Methionine is the signature residue of this site, recurring along a mostly helical surface edged with charged side chains. The target is a BLUF protein (sensors of blue light using FAD) from Catalimonadaceae.

Target sequence: MFALTYISQATHPFSESDLYALESQACDKNERLAVTGYLNYKKGKFLQYLEGEQNVVLDLMHTIEQDPRHTVLRVMHLPEIKERRFHDCSMRYWTYNELLEIRMDDMVENVLLKMSAKVYGEDILQQMVTRLVTRMAEMHRLHPPLPH

Starting minibinder, 71 residues: SSVREKARKIVAENFREFLEIIVKHSGNEKAPELQRRANELIKELSKEKDPARRKKLIERIIQTQSQIIDN

Predicted complex (target, then binder):
């Protein structure tokens, strides 16, 4: 099973209602495509993890890259997985209940935006992101995000 | 509750493991000192239950990690 993560900069601030609409539309589409993962929005940036069939995920990523509501800053393909980490299509961390303790999104952002593959090696960066995503999935199973 | 305790443990362990990787690969001469400071904050975090104080501790941990990465 194929997996990737990306970080992007929104071209304008998203309101809470904009994020609800975006999440609803993305979850409906991703469910039909058998794509699972999470979407996070914080300080004008989107951080998303996608898992599913490779051609489906890559086609979806291409559509995401063409969306004028944001500029994709980095995409990282992750090591192949045997089974899904997430059983649903998204979760959101920006309301910060128990999930405010999940700063794994900040750590993933640091890897994607601040850590050079020349210094750390691409394999190390992929392992770091994979471990962070695995723990985010564990946290999601323990207490799913509260609705807005 | 038991769920909240598991979450706090996961967060602290995640910070500690991330820190070990960045220090191991860092060329920053101050990395051992910054690692000690971050580990003290992570230890405080594992004991802290107040959300506002936890948020401040987490911000300081991430800031310290960024100093190791950037320098």
């Amino acid at each position: 099973m194929f997996a990737l993560t990306y970080i992007s900069q929104a071209t304008h601030p998203f309101s809470e209602s904009d994020l609800y609409a975006l999440e609803s539309q993305a979850c409906d589409k991703n469910e039909r495509l058998a794509v699972t993962g999470y979407l996070n929005y914080k300080k004008g940036k989107f951080l998303q993890y996608l898992e599913g069939e490779q051609n489906v995920v890559l086609d979806l990523m291409h559509t995401i890259e063409q969306d004028p509501r944001h500029t994709v800053l980095r995409v990282m393909h992750l090591p192949e997985i045997k089974e899904r980490r997430f059983h649903d299509c998204s979760m959101r961390y920006w309301t910060y209940n128990e999930l405010l303790e999940i700063r794994m999104d900040d750590m993933v952002e640091n890897v994607l935006l601040k850590m050079s593959a020349k210094v750390y090696g691409e394999d190390i960066l992929q392992q770091m992101v994979t471990r962070l995503v695995t723990r985010m999935a564990e946290m999601h199973r323990l207490h799913p995000p509260l609705p807005h | 509750s038991s769920v909240r305790e598991k979450a706090r443990k996961i967060v602290a362990e995640n910070f500690r493991e991330f820190l070990e990787i960045i220090v191991k690969h860092s060329g920053n001469e101050k990395a051992p000192e910054l690692q000690r400071r971050a580990n003290e904050l992570i230890k405080e975090l594992s004991k802290e239950k107040d959300p506002a104080r936890r948020k401040k501790l987490i911000e300081r941990i991430i800031q310290t990690q960024s100093q190791i990465i950037d320098n």

All structures and binding effects here are model predictions, and experiments might show otherwise.

Binder helix 1 runs from target L142 and M139 past M107 to M128. Helix 3 rests against target R103, and binder loop residues H25 and I69 add further packing.

## Candidate 1: R4->I

Against the starting design, R4->I likely ties on binding. This helix 1 position gives up its salt bridge to target E98, while binder S66 gains a hydrogen bond to target K114. The bridge appears dispensable, and the starting design stays.

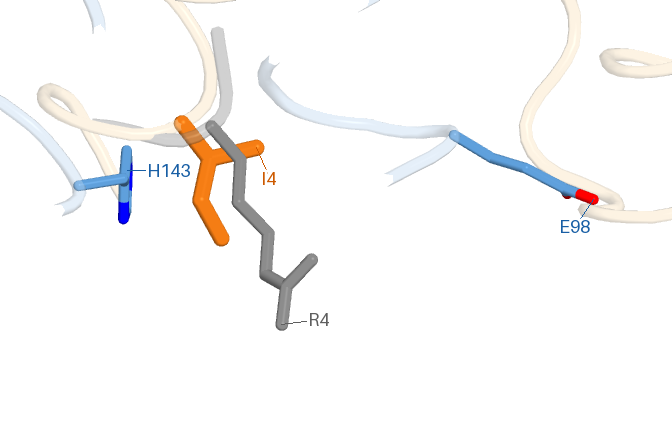
R4->I near target E98 and H143, with the old side chain gray, the new one orange and target residues blue. Throughout, dashed lines are the polar contacts of just the one model drawn; the text counts only contacts that most of the models share.

## Candidate 2: I10->A

I10->A produces weaker predicted binding. Binder I10, on helix 1, lies against target M139, and with alanine the complex cannot be modelled reliably. A methyl group is probably too short to cover the methionine. I10 stays.

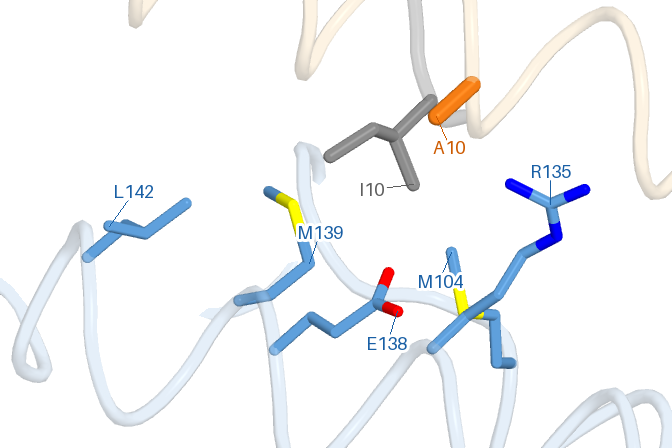
I10->A beside target R135, E138, M139 and L142.

## Candidate 3: R4->W

The R4->W variant's predicted affinity is maintained. Tryptophan trades the salt bridge with target E98 for packing against target H143. Charged, aliphatic and aromatic side chains fare alike here, suggesting a tolerant position. The swap is not kept.

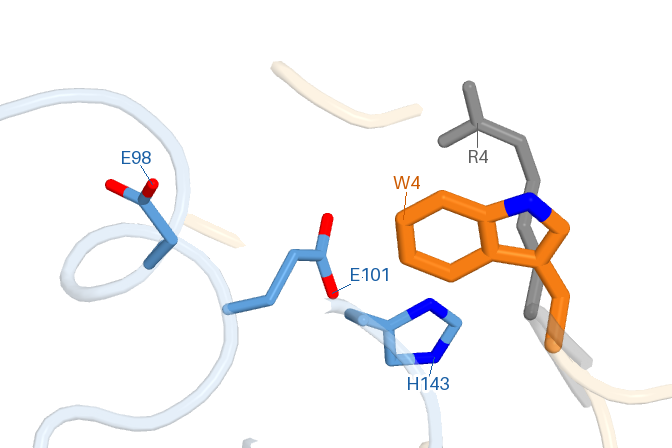
R4->W with target E98, E101 and H143.

## Candidate 4: S66->A

In the model, S66->A behaves as a binder equivalent to the best design so far. On helix 3, serine only grazes target N110 and K114, and alanine still brushes K114. The hydroxyl seems to add little, and the design is left unchanged.

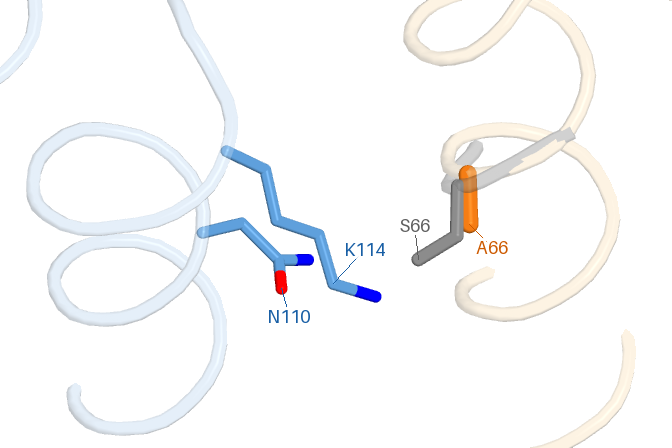
S66->A near target N110 and K114.

## Candidate 5: I10->F/F15->R/F18->V/I22->Y

The I10->F/F15->R/F18->V/I22->Y variant loses a great deal of predicted affinity and is dropped. Beforehand, these helix 1 residues meet target methionines: I10 covers M139, F15 covers M107, and I22 skims M115 and M128. Binder F18 nestles among target M107, V111, M128 and L132.

No dependable bound structure emerges for the variant. Adding a charge and removing rings at a greasy surface could both hurt, but the swaps cannot be judged separately.

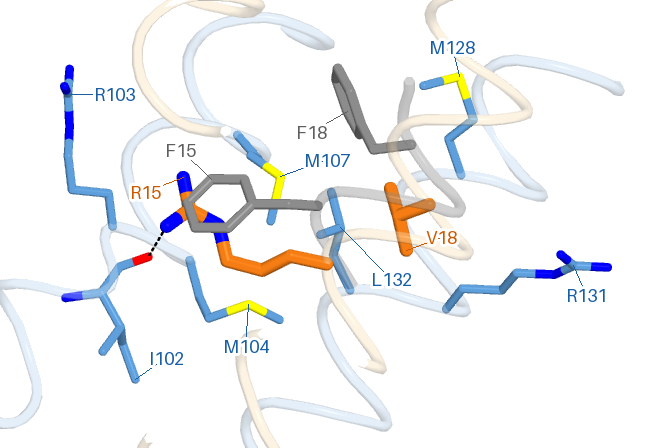
F18->V and F15->R among target M104, M107, M128 and L132.

## Candidate 6: A7->N/E17->K/R54->K/I69->L

Logged A7->N/E17->K/R54->K/I69->L. Predicted affinity: much worse. In the starting design, binder A7 sits against target M139, and binder E17 pairs with target R131 and R135. Binder I69 leans on target N110 and M115, while R54, on helix 3, has no lasting contact.

The variant's placement is uncertain. Lysine facing two arginines is a plausible cause, though it is not isolated. None of the swaps is kept.

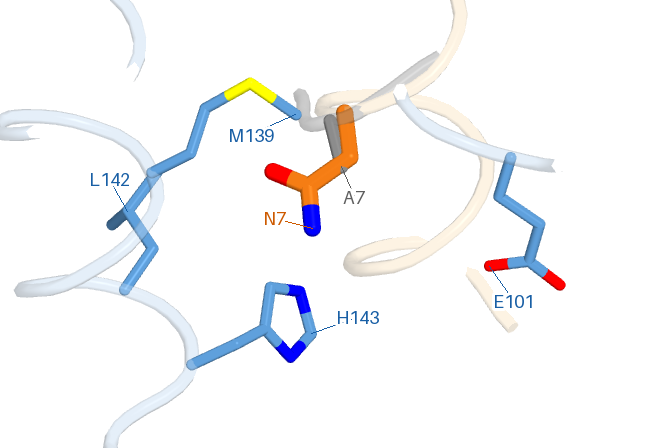
A7->N near target E101, M139, L142 and H143.

## Candidate 7: E17->D

Against the best design so far, E17->D likely ties on binding. The shorter acid on helix 1 still bridges to target R131 and R135, and binder I22 settles onto target M115. Charge may matter more than reach here. E17 stays.

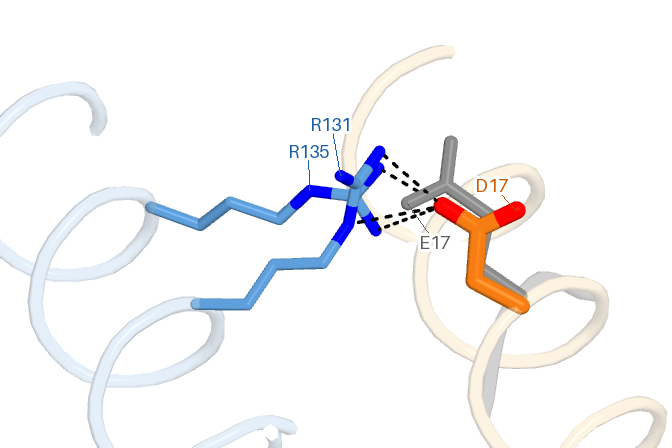
E17->D with target R131 and R135.

## Candidate 8: I21->D

I21->D produces much tighter predicted binding. Late in helix 1, isoleucine packs against target M128. Aspartate preserves that contact and adds a salt bridge to target R131, while binder I22 gains packing with target M115.

That I22 contact also appears in two tied candidates, so the bridge is the likelier explanation. An acid suits this border between a hydrophobic patch and an arginine. D21 is carried forward.

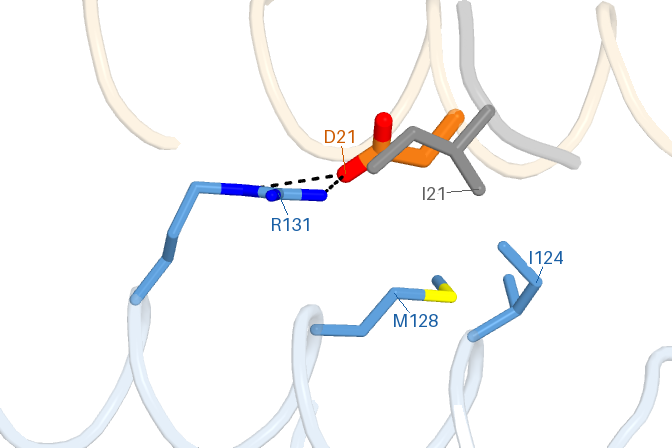
I21->D beside target I124, M128 and R131.

## Candidate 9: F18->Y

The F18->Y variant gains predicted affinity. The helix 1 ring remains against target M107, M128 and L132, gives up V111, and now hydrogen-bonds to N110. The hydroxyl probably helps by finding a polar partner at the rim of the patch.

Elsewhere, binder A7, I10 and V11 pick up target E98, E138 and I102 respectively, and binder N14 leaves target M104. Y18 joins D21 in the best design so far.

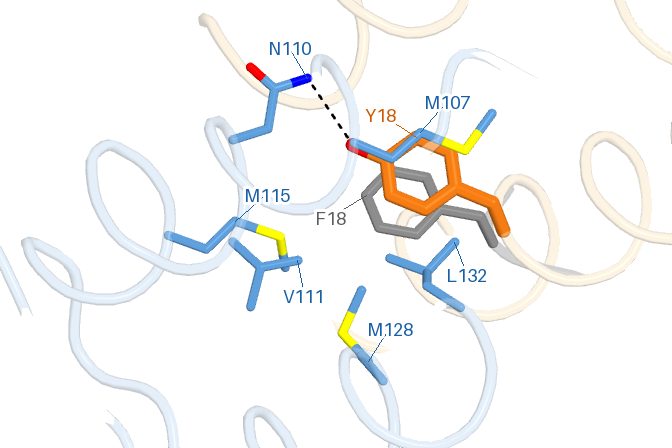
F18->Y among target M107, N110, V111, M128 and L132.

## Candidate 10: V11->W

In the model, V11->W behaves as a severely compromised binder. Valine on helix 1 fits against target E101 and I102, whereas tryptophan meets I102 and M104. Binder K6, A7 and E13 lose their packing against target L142, E98 and R135 respectively, suggesting that the bulky ring displaces the helix. V11 stays.

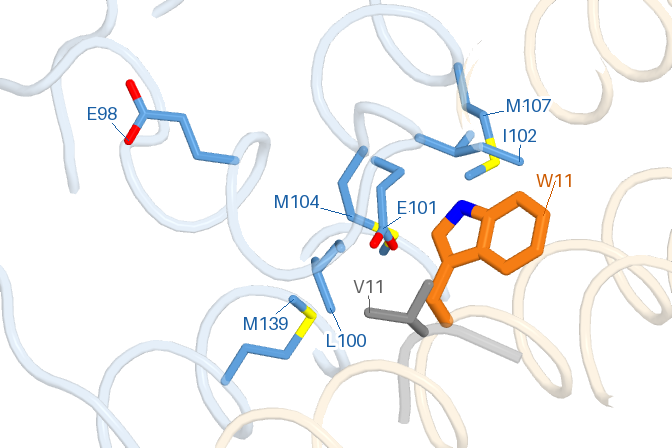
V11->W near target E101, I102 and M104.

## Candidate 11: V11->L

The V11->L variant loses much of its predicted affinity and is set aside. Valine's packing gives way to glancing contacts with target L100, R103, M104 and M139. Binder N14 shifts onto target M104 and loses its hydrogen bond to the backbone of target I102. With both larger residues doing badly, space here looks limited.

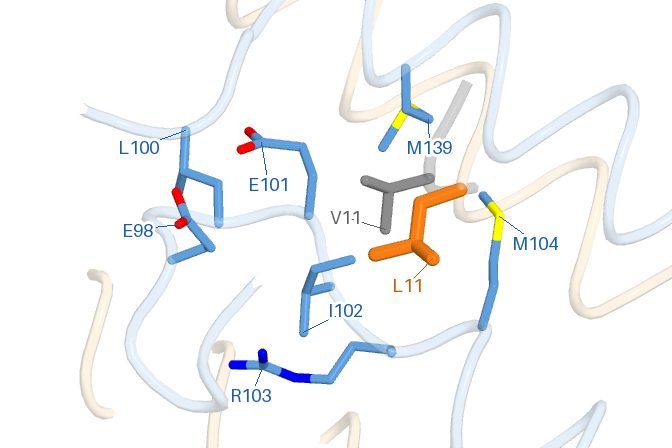
V11->L among target L100, E101, I102, R103, M104 and M139.

## Candidate 12: E13->K

Logged E13->K. Predicted affinity: worse. Glutamate on helix 1 forms a salt bridge with target R135. Lysine still lies along that arginine but brings a like charge close, and binder E17 stops packing against target R131. Trading attraction for repulsion probably explains the loss, and the candidate is not adopted.

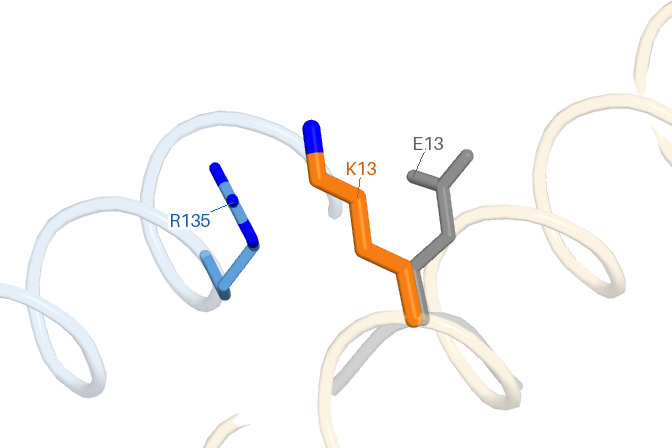
E13->K next to target R135.

## Candidate 13: D21->Y

Against the best design so far, D21->Y likely loses heavily on binding. Tyrosine touches target M128 and R131 but cannot form aspartate's salt bridge. Binder E17 takes up a bridge to R131, apparently without compensating, and binder N14 loses its hold on target I102. As with isoleucine, packing alone seems to be worth less than an acid here. D21 stays.

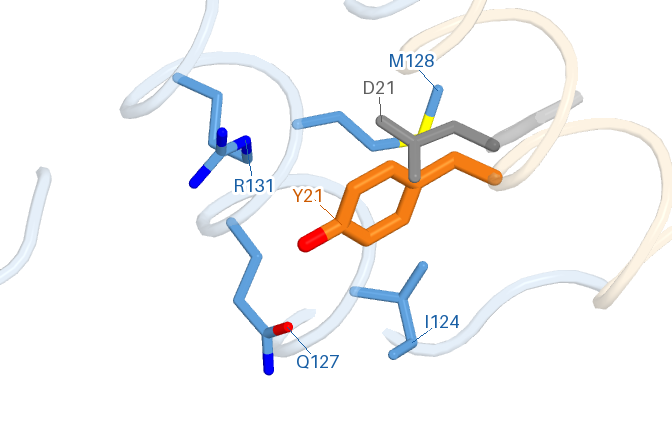
D21->Y beside target I124, Q127, M128 and R131.

## Candidate 14: I10->L

I10->L produces far weaker predicted binding. Isoleucine contacts target E138, M139 and L142, while leucine exchanges L142 for R135. The hydrogen bond from binder N14 to the target I102 backbone also disappears. The two side chains are the same size, so branching probably decides the fit. I10 stays.

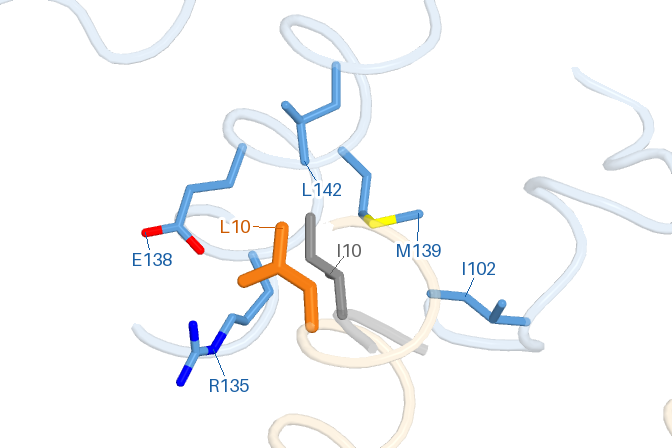
I10->L with target R135, E138, M139 and L142.

## Candidate 15: K6->P/I10->S/E13->L/D21->G

The K6->P/I10->S/E13->L/D21->G variant's predicted affinity decreases sharply, and it is discarded. The swaps replace binder K6 and I10, which pack around target L142, along with the acids paired with target R135 and R131. No trustworthy pose remains. Proline and glycine may also destabilize helix 1, but no single swap can be blamed.

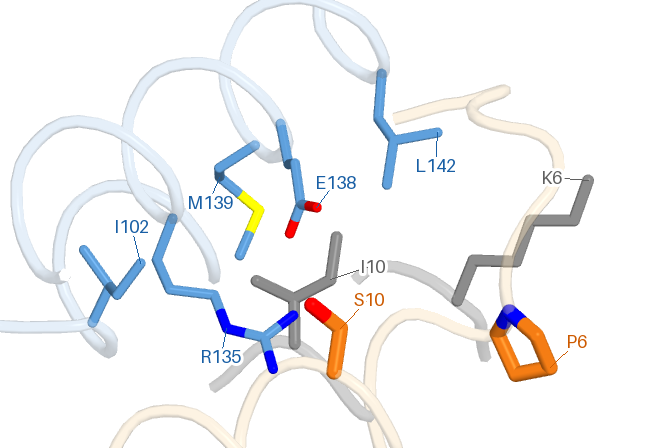
I10->S and K6->P, laid onto the earlier design's pose, near target R135, E138, M139 and L142.

## Candidate 16: R8->Y/E13->K/I22->L/I62->Y

In the model, R8->Y/E13->K/I22->L/I62->Y behaves as an improved binder. On helix 3, I62 meets only target R103, whereas Y62 also spreads over D106 and M107 and hydrogen-bonds to N110. On helix 1, L22 keeps target M115 and adds firmer contact with M128. Y8 has no stable partner, where R8 grazed target E98. K13 again replaces a salt bridge with a like charge beside target R135.

Since E13->K is unfavorable alone, the other swaps presumably outweigh it. Y62 and L22 are plausible contributors, though neither is isolated. Binder N14 also loses its bond to the target I102 backbone, so that bond seems not to be essential. All four swaps are kept.

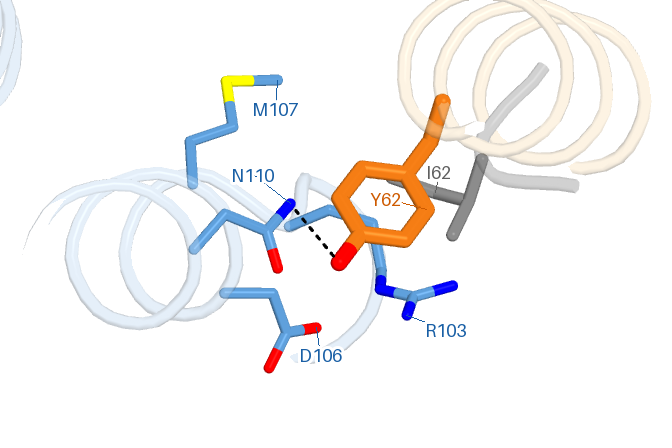
I62->Y with target R103, D106, M107 and N110.

## What this target wants

The best design overall is candidate 16, which carries R8->Y/E13->K/F18->Y/I21->D/I22->L/I62->Y and is predicted to bind far better than the start.

Final sequence: SSVREKAYKIVAKNFREYLEDLVKHSGNEKAPELQRRANELIKELSKEKDPARRKKLIERIYQTQSQIIDN

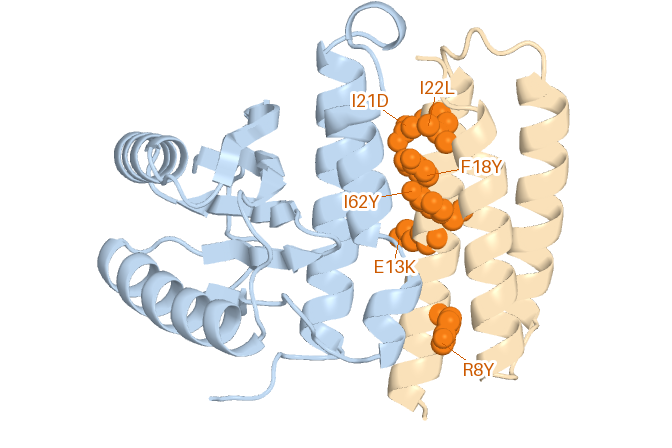
The final complex, with the target pale blue, the binder pale orange and side chains that differ from the start as orange spheres.

The predictions favor hydrophobic cover for the target's methionines, with polar partners at the edges. The clearest gains come from aspartate at binder position 21, pairing with target R131, and tyrosine at 18, covering target M107, M128 and L132 while reaching N110. Isoleucine at 10 and compact valine at 11 beat every replacement tried. Support for binder F15, L22 and Y62 comes only from combined swaps.

Facing target R135, the predictions favor acids: glutamate or aspartate at binder position 17, and glutamate at 13, although restoring E13 in the final design is untested. Binder positions 4 and 66 tolerate the swaps tried. The changes they disfavor are shrinking or reshaping binder I10, enlarging V11, removing the acid at 21, and placing positive charge beside the target's arginines.